Substitutions in a minibinder against a BrnT family toxin

The target was a bacterial BrnT family toxin.

Target sequence: MDAKLSWNETKRQINLQKHGLDFASAGVVLDSRYRLDIPVVRGAELRTMSMSYAMGFLAVLTVVHTARDASIRIISFRRASREEREAYLVWIENECDEP

Starting binder sequence: SRERRRREHQIRILQRLLGFFGRMFESDAGALRRGGSRQARRDMPVMEAYFGRKAAAVLARIAELRQ

Predicted complex (target, then binder):
């Protein structure tokens, strides 16, 4: 990963307790060649939701993040919902290319 | 036929994906109207273009399957 990850440590602990995923491992999604990015509004701000299958987790994972100078700030990291996973798999399997 | 049913199934899955992008866009637009920051509201055209490109890609794929 070329960009550094950053986060609020209290949020990292809450996310780890709630979802069992450490922000420090978010690279498994963010470095994926098969990542799907979707704009989302969180806390009155526009962020990016990135989704990817992660082999080591045997699951589609979702990371919400935003750009911050020379880093990627991680906001949340969890398993994708059923709806998110379905959308991701359909998008990947059909190789829907943007114009 | 089996081929026709496969295409119809594929179109239905793609329509659900199109619906997902639509719901994500409407959710974001609603959140911006309710309380988005000035910066987030300025990024609305970028957000709209992003969802437009995703929708166009899905619609193009559906059109291919209907030929």
């Amino acid at each position: 990963m070329d960009a550094k990850l950053s986060w609020n440590e209290t949020k990292r602990q809450i996310n780890l307790q709630k979802h069992g995923l450490d922000f420090a491992s978010a690279g498994v999604v963010l470095d994926s060649r098969y990542r799907l990015d979707i704009p989302v509004v969180r806390g009155a701000e526009l962020r990016t939701m990135s989704m990817s299958y992660a082999m080591g987790f045997l699951a589609v994972l979702t990371v919400v993040h935003t750009a911050r100078d020379a880093s990627i700030r991680i906001i949340s990291f969890r398993r994708a919902s059923r709806e998110e996973r379905e959308a991701y798999l359909v998008w990947i399997e059909n190789e829907c290319d943007e114009p | 036929s089996r081929e026709r049913r496969r295409r119809e199934h594929q179109i239905r899955i793609l329509q659900r994906l199109l619906g997902f992008f639509g719901r994500m866009f409407e959710s974001d637009a609603g959140a911006l109207r309710r309380g988005g920051s000035r910066q987030a509201r300025r990024d609305m055209p970028v957000m709209e273009a992003y969802f437009g490109r995703k929708a166009a890609a899905v619609l193009a794929r559906i059109a291919e399957l209907r030929q």

All structures and binding outcomes described here were computed, and none was measured.

The first candidate carried F51I, in the binder's second helix, where the phenylalanine had rested against target I38 and P39. Set against the starting design, the variant was predicted to be a much weaker binder. It had no reliable pose and was dropped. The smaller, branched isoleucine probably could not cover this nonpolar patch as the ring had.

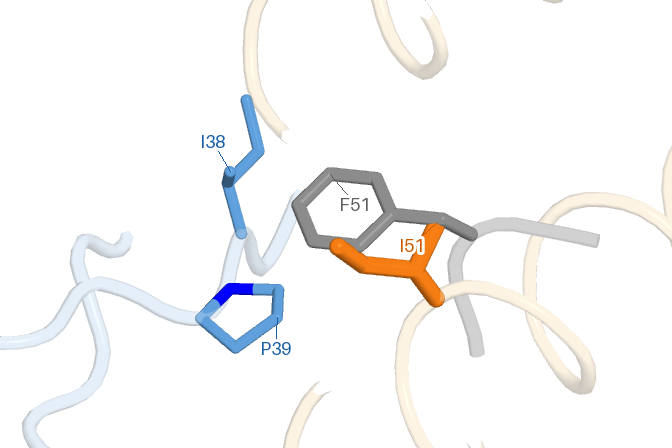
F51I beside target I38 and P39, with the old side chain in gray, the new one in orange and target residues in blue. These views use one predicted model apiece and draw its polar contacts as dashes; the description keeps to bonds found in a majority of the models.

R23N, in the first helix, replaced an arginine that formed a salt bridge with target E83. It was expected to weaken binding severely and was not kept. The binder's placement became uncertain, plausibly because asparagine has neither the charge nor the reach for that pairing.

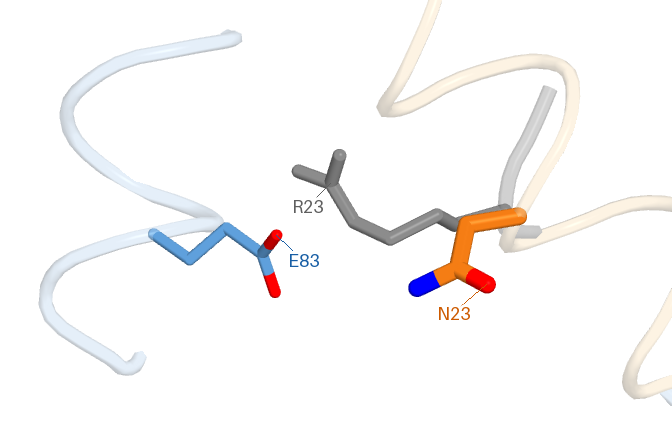
R23N overlaid on the earlier pose, with target E83.

I13L changed a first-helix residue that lay against target V90. If the binder took on this substitution, the prediction ran, its engagement with the target would be enhanced. The leucine still met V90, and binder L14 now did too, suggesting that moving the side-chain branch away from the backbone let the helices fit more closely. This candidate became the working design.

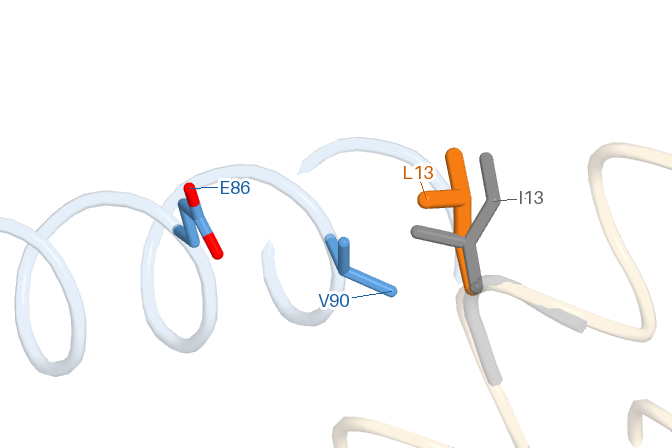
I13L with target E86 and V90.

Y50H altered a second-helix tyrosine that, in the working design, hydrogen-bonded to the backbone of target D37 and leaned on I38 and P39. The variant was modelled as a far weaker binder, without a dependable pose, and was set aside. Histidine was probably too short to make the same hydrogen bond while covering the nonpolar residues.

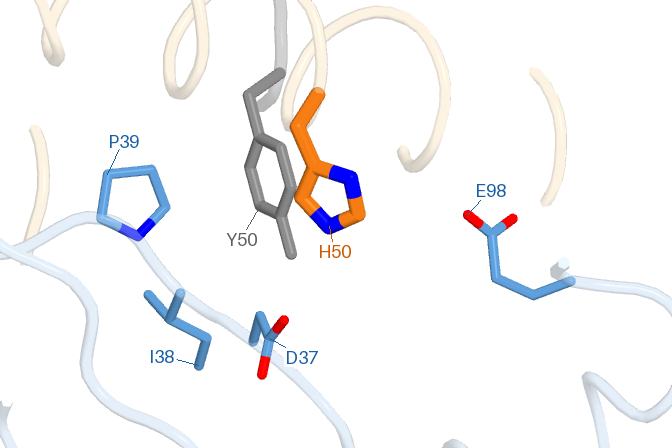
Y50H overlaid on the earlier pose, with target D37, I38, P39 and E98.

V58M lengthened a second-helix side chain that touched target W91. It was expected to weaken binding sharply, so valine stayed. No trustworthy complex emerged; the longer, more flexible methionine may have fitted poorly beside the tryptophan ring.

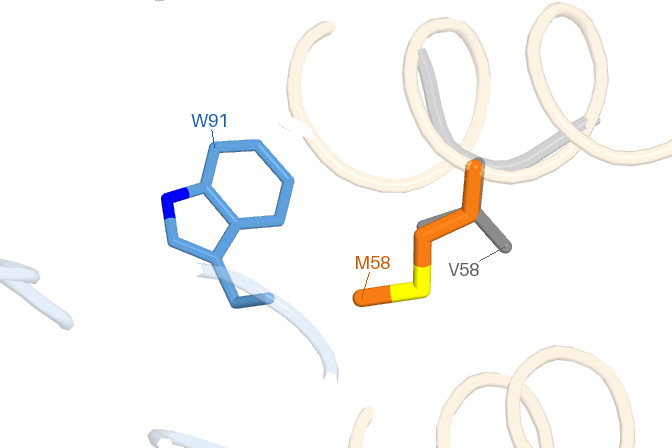
V58M overlaid on the earlier pose, with target W91.

R61L put leucine late in the second helix, where arginine had only grazed target N94. With this substitution, predicted engagement was badly impaired, and the working design stood. The binder could not be placed with confidence, a loss that so marginal a contact did not explain.

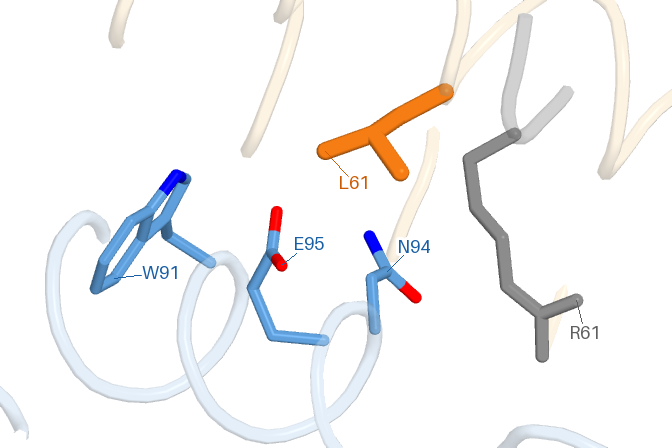
R61L with target W91, N94 and E95.

F21V removed a first-helix ring that contacted both I38 on a target strand and W91 on a target helix. Compared with the working design, the variant was computed to bind far more weakly and was discarded. Its pose was unresolved, and valine was probably too small to span the two residues.

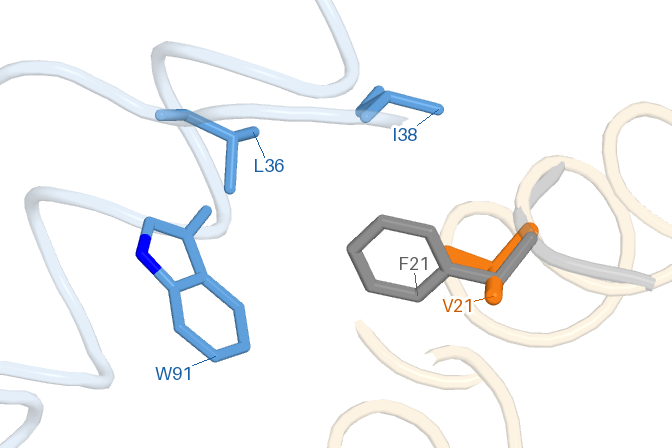
F21V overlaid on the earlier pose, with target L36, I38 and W91.

K54I replaced a second-helix lysine that lay along target W91 and made a salt bridge with E98. It was expected to weaken binding greatly, and lysine was retained. The model gave no secure placement. Isoleucine offered nonpolar surface but no charge, so the missing salt bridge was a likely cause.

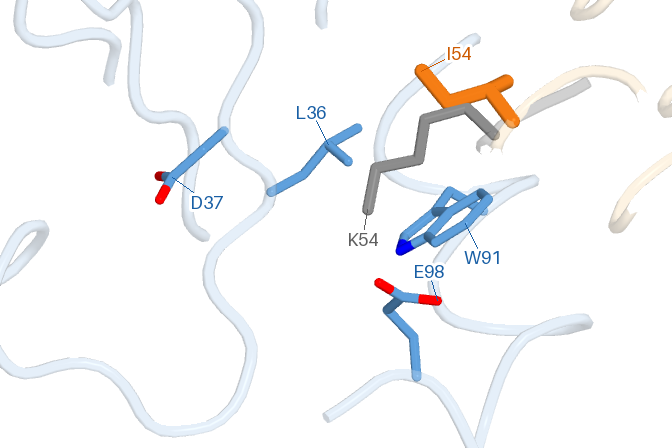
K54I overlaid on the earlier pose, with target L36, D37, W91 and E98.

Y50V put a small nonpolar residue where the binder's tyrosine had reached the backbone of target D37 and covered I38 and P39. Engagement was predicted to suffer heavily, and the candidate went no further. It lacked a reliable pose, presumably because valine supplied neither the hydroxyl nor the broad ring.

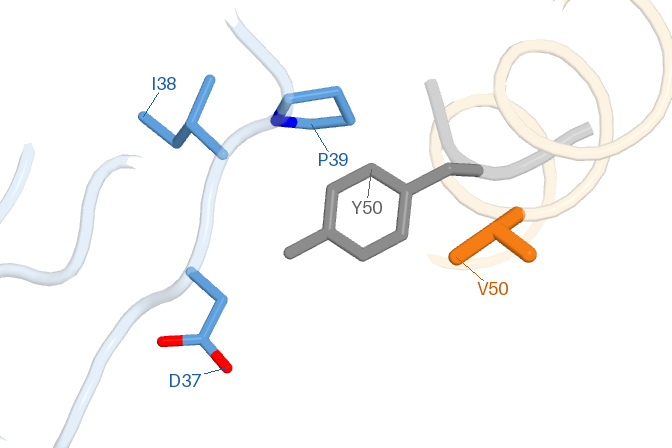
Y50V overlaid on the earlier pose, with target D37, I38 and P39.

L17M changed a first-helix leucine nestled among target A87, V90 and W91. The variant was a much weaker binder than the working design in the prediction, so leucine remained. No convincing complex was found. Both residues are hydrophobic and similar in size, which suggested that leucine's branched shape mattered here.

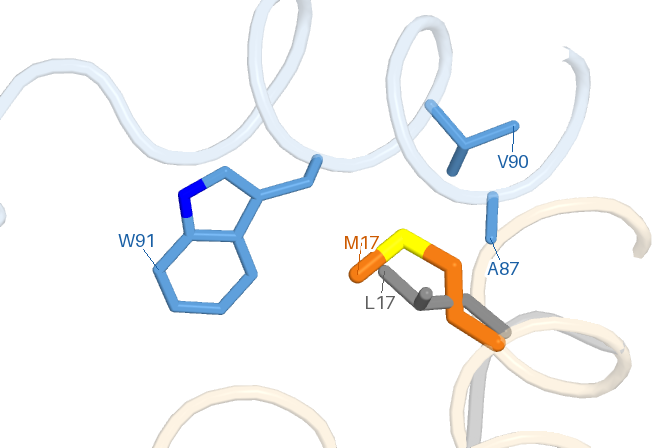
L17M overlaid on the earlier pose, with target A87, V90 and W91.

F21Y added a hydroxyl to the binder ring that sat against target I38 and W91. It was expected to weaken binding drastically and was not adopted. The binder took a different pose, in which the tyrosine only brushed target R33 and P99. The original site may have had no room or hydrogen-bond partner for the hydroxyl.

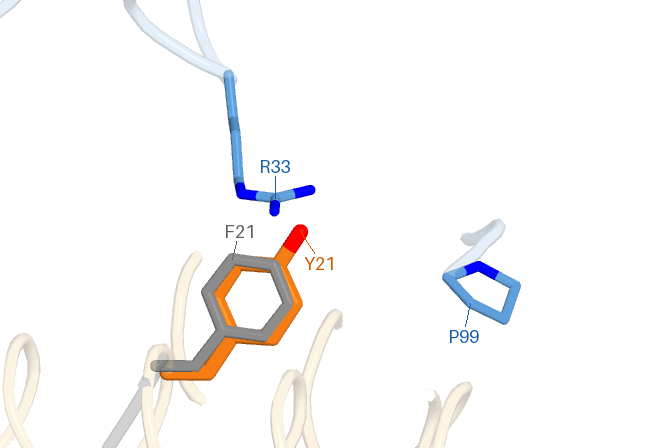
F21Y with target R33 and P99, the earlier binder overlaid on the variant's pose.

Y50K placed a flexible, charged chain at the binder position that contacted target D37, I38 and P39. If the binder took it on, its modelled engagement would be severely impaired, so tyrosine stayed. The pose was uncertain. Lysine can donate hydrogen bonds, but probably could not replace a rigid ring that both packed and held its donor in position.

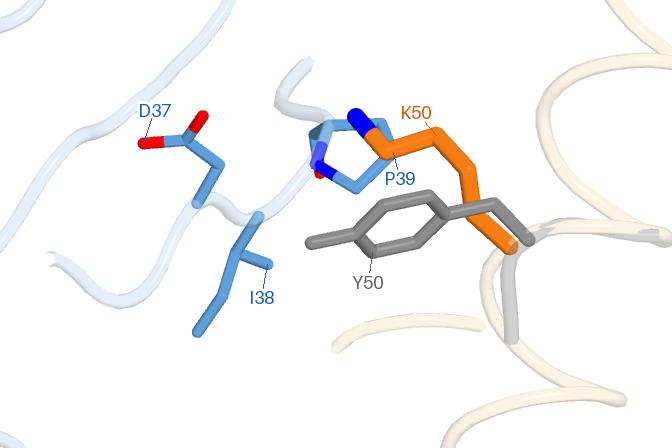
Y50K overlaid on the earlier pose, with target D37, I38 and P39.

F21Q exchanged the binder's ring at target I38 and W91 for an amide. Against the working design, this variant was predicted to bind much more weakly and was dropped. It found no well-defined placement, consistent with the cost of putting a polar group between two hydrophobic side chains.

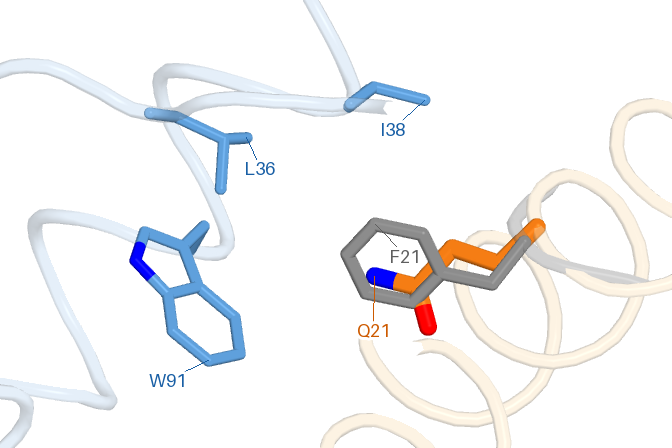
F21Q overlaid on the earlier pose, with target L36, I38 and W91.

L13Y returned to the binder leucine that touched target V90. The substitution was expected to weaken binding greatly, and the working design kept leucine. No dependable pose resulted; tyrosine may have been too bulky for the place where the binder and target helices met.

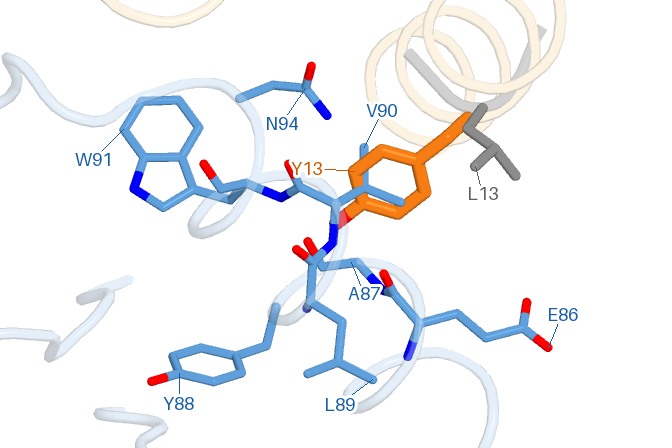
L13Y overlaid on the earlier pose, with target residues including E86, V90, W91 and N94.

F20R brought a positive charge to the binder's first helix, where phenylalanine had rested on target I38, E83, E84 and A87. With this substitution, engagement was predicted to be greatly impaired, and phenylalanine stayed. The variant could not be placed reliably. Any attraction between arginine and the two glutamates apparently did not make up for losing the ring's fit against I38 and A87.

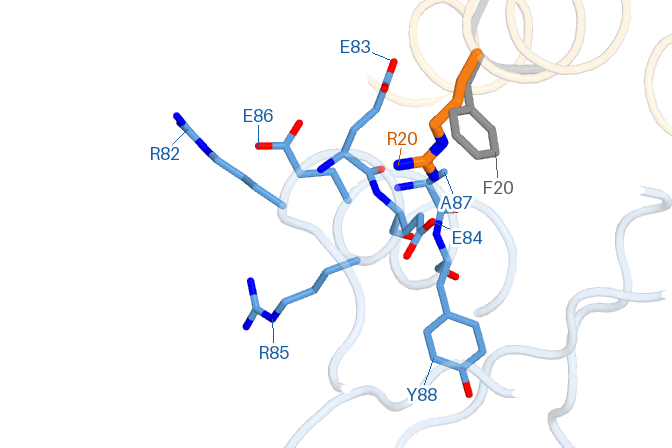
F20R overlaid on the earlier pose, with target residues including E83, E84, E86 and A87.

R61F introduced an aromatic ring where the binder's arginine made glancing contact with target N94. Computed engagement fell steeply, and the candidate was set aside. It had no secure pose, and the contacts again offered no explanation. One possibility was that arginine's charge favored this acidic end of the target.

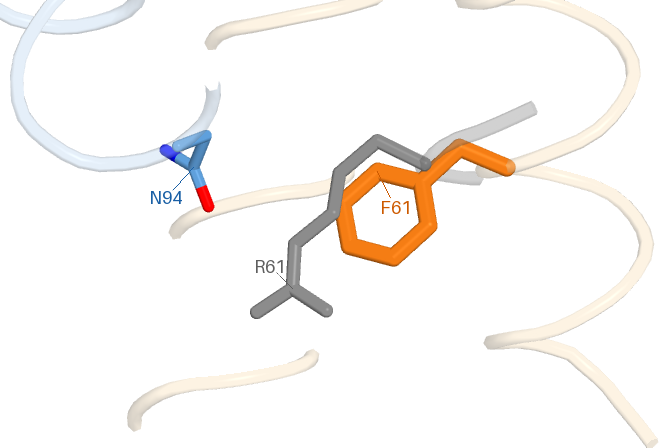
R61F overlaid on the earlier pose, with target N94.

K54E reversed the charge of the binder lysine that touched target W91 and paired with E98. The variant was modelled as a far weaker binder than the working design and was not kept. Its placement was unresolved. Glutamate probably turned an attraction to target E98 into repulsion.

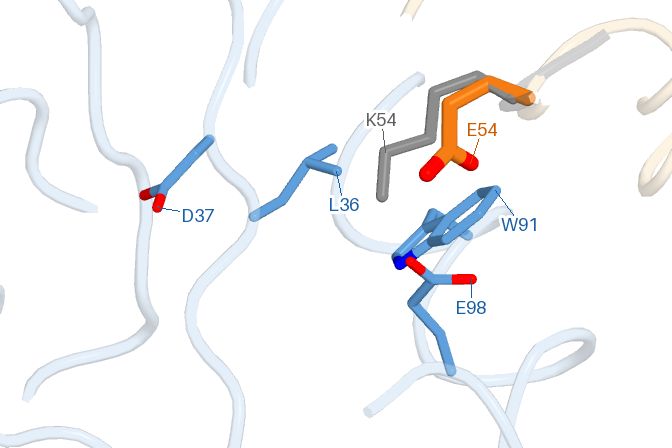
K54E overlaid on the earlier pose, with target L36, D37, W91 and E98.

G35A added a methyl group at the end of the first helix, where glycine had scarcely touched target A44. With this substitution, the binder's engagement was predicted to be enhanced, and it joined I13L in the working design. Alanine made the same faint contact, so the interface did not explain the gain. Its greater preference for helical structure may have steadied the end of the helix.

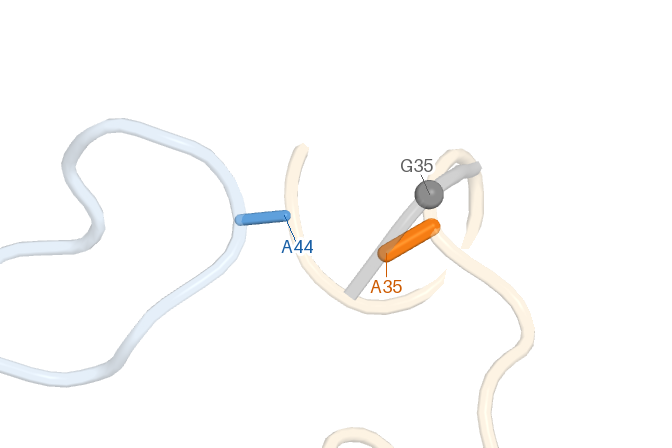
G35A with target A44.

K54Y put an aromatic residue in place of the binder lysine that met target W91 and E98. It was expected to weaken binding severely relative to the updated working design and was discarded. No reliable complex appeared, suggesting that any ring contact with W91 could not make up for the lost positive charge.

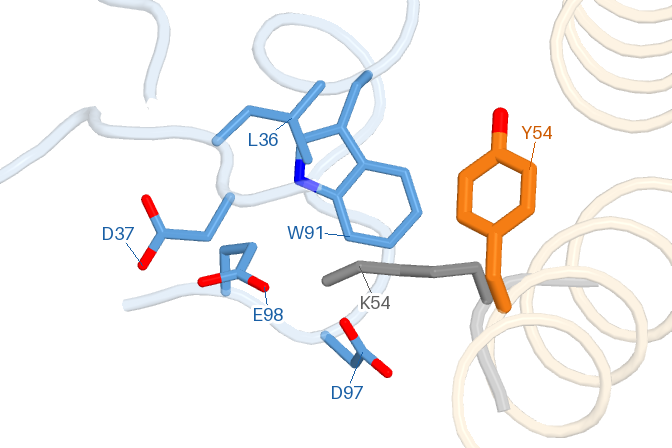
K54Y overlaid on the earlier pose, with target L36, D37, W91, D97 and E98.

The best design overall carried I13L and G35A and was predicted to bind far better than the start, with a confidently modelled interface.

Final binder sequence: SRERRRREHQIRLLQRLLGFFGRMFESDAGALRRAGSRQARRDMPVMEAYFGRKAAAVLARIAELRQ

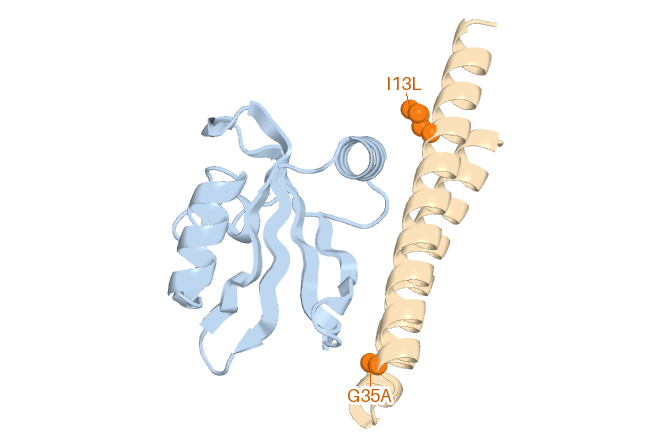
The final complex, with the target in pale blue, the binder in pale orange and binder L13 and A35 as orange spheres.

The predictions favored a closely fitted hydrophobic core over target I38, P39, A87, V90 and W91. On the binder, this meant leucine at 13 and 17, phenylalanine at 20, 21 and 51, and a compact valine at 58. Position 50 favored tyrosine, which combined packing on target P39 with a hydrogen bond to the D37 backbone. Around that core, the predictions favored long, positively charged side chains, with binder R23 facing target E83 and binder K54 facing target E98. They also preferred alanine to glycine at binder position 35 and arginine to hydrophobic residues at 61, although neither made much contact.

Other contacts went untested, including binder R16 with target E86, binder D28, A31 and L32 with target V41, and binder D43, V46 and M47 with target L46. At the tested positions, the predictions argued against shrinking the aromatic residues or making them more polar, putting longer or bulkier side chains at 13, 17 or 58, and removing the positive charges at 23, 54 or 61.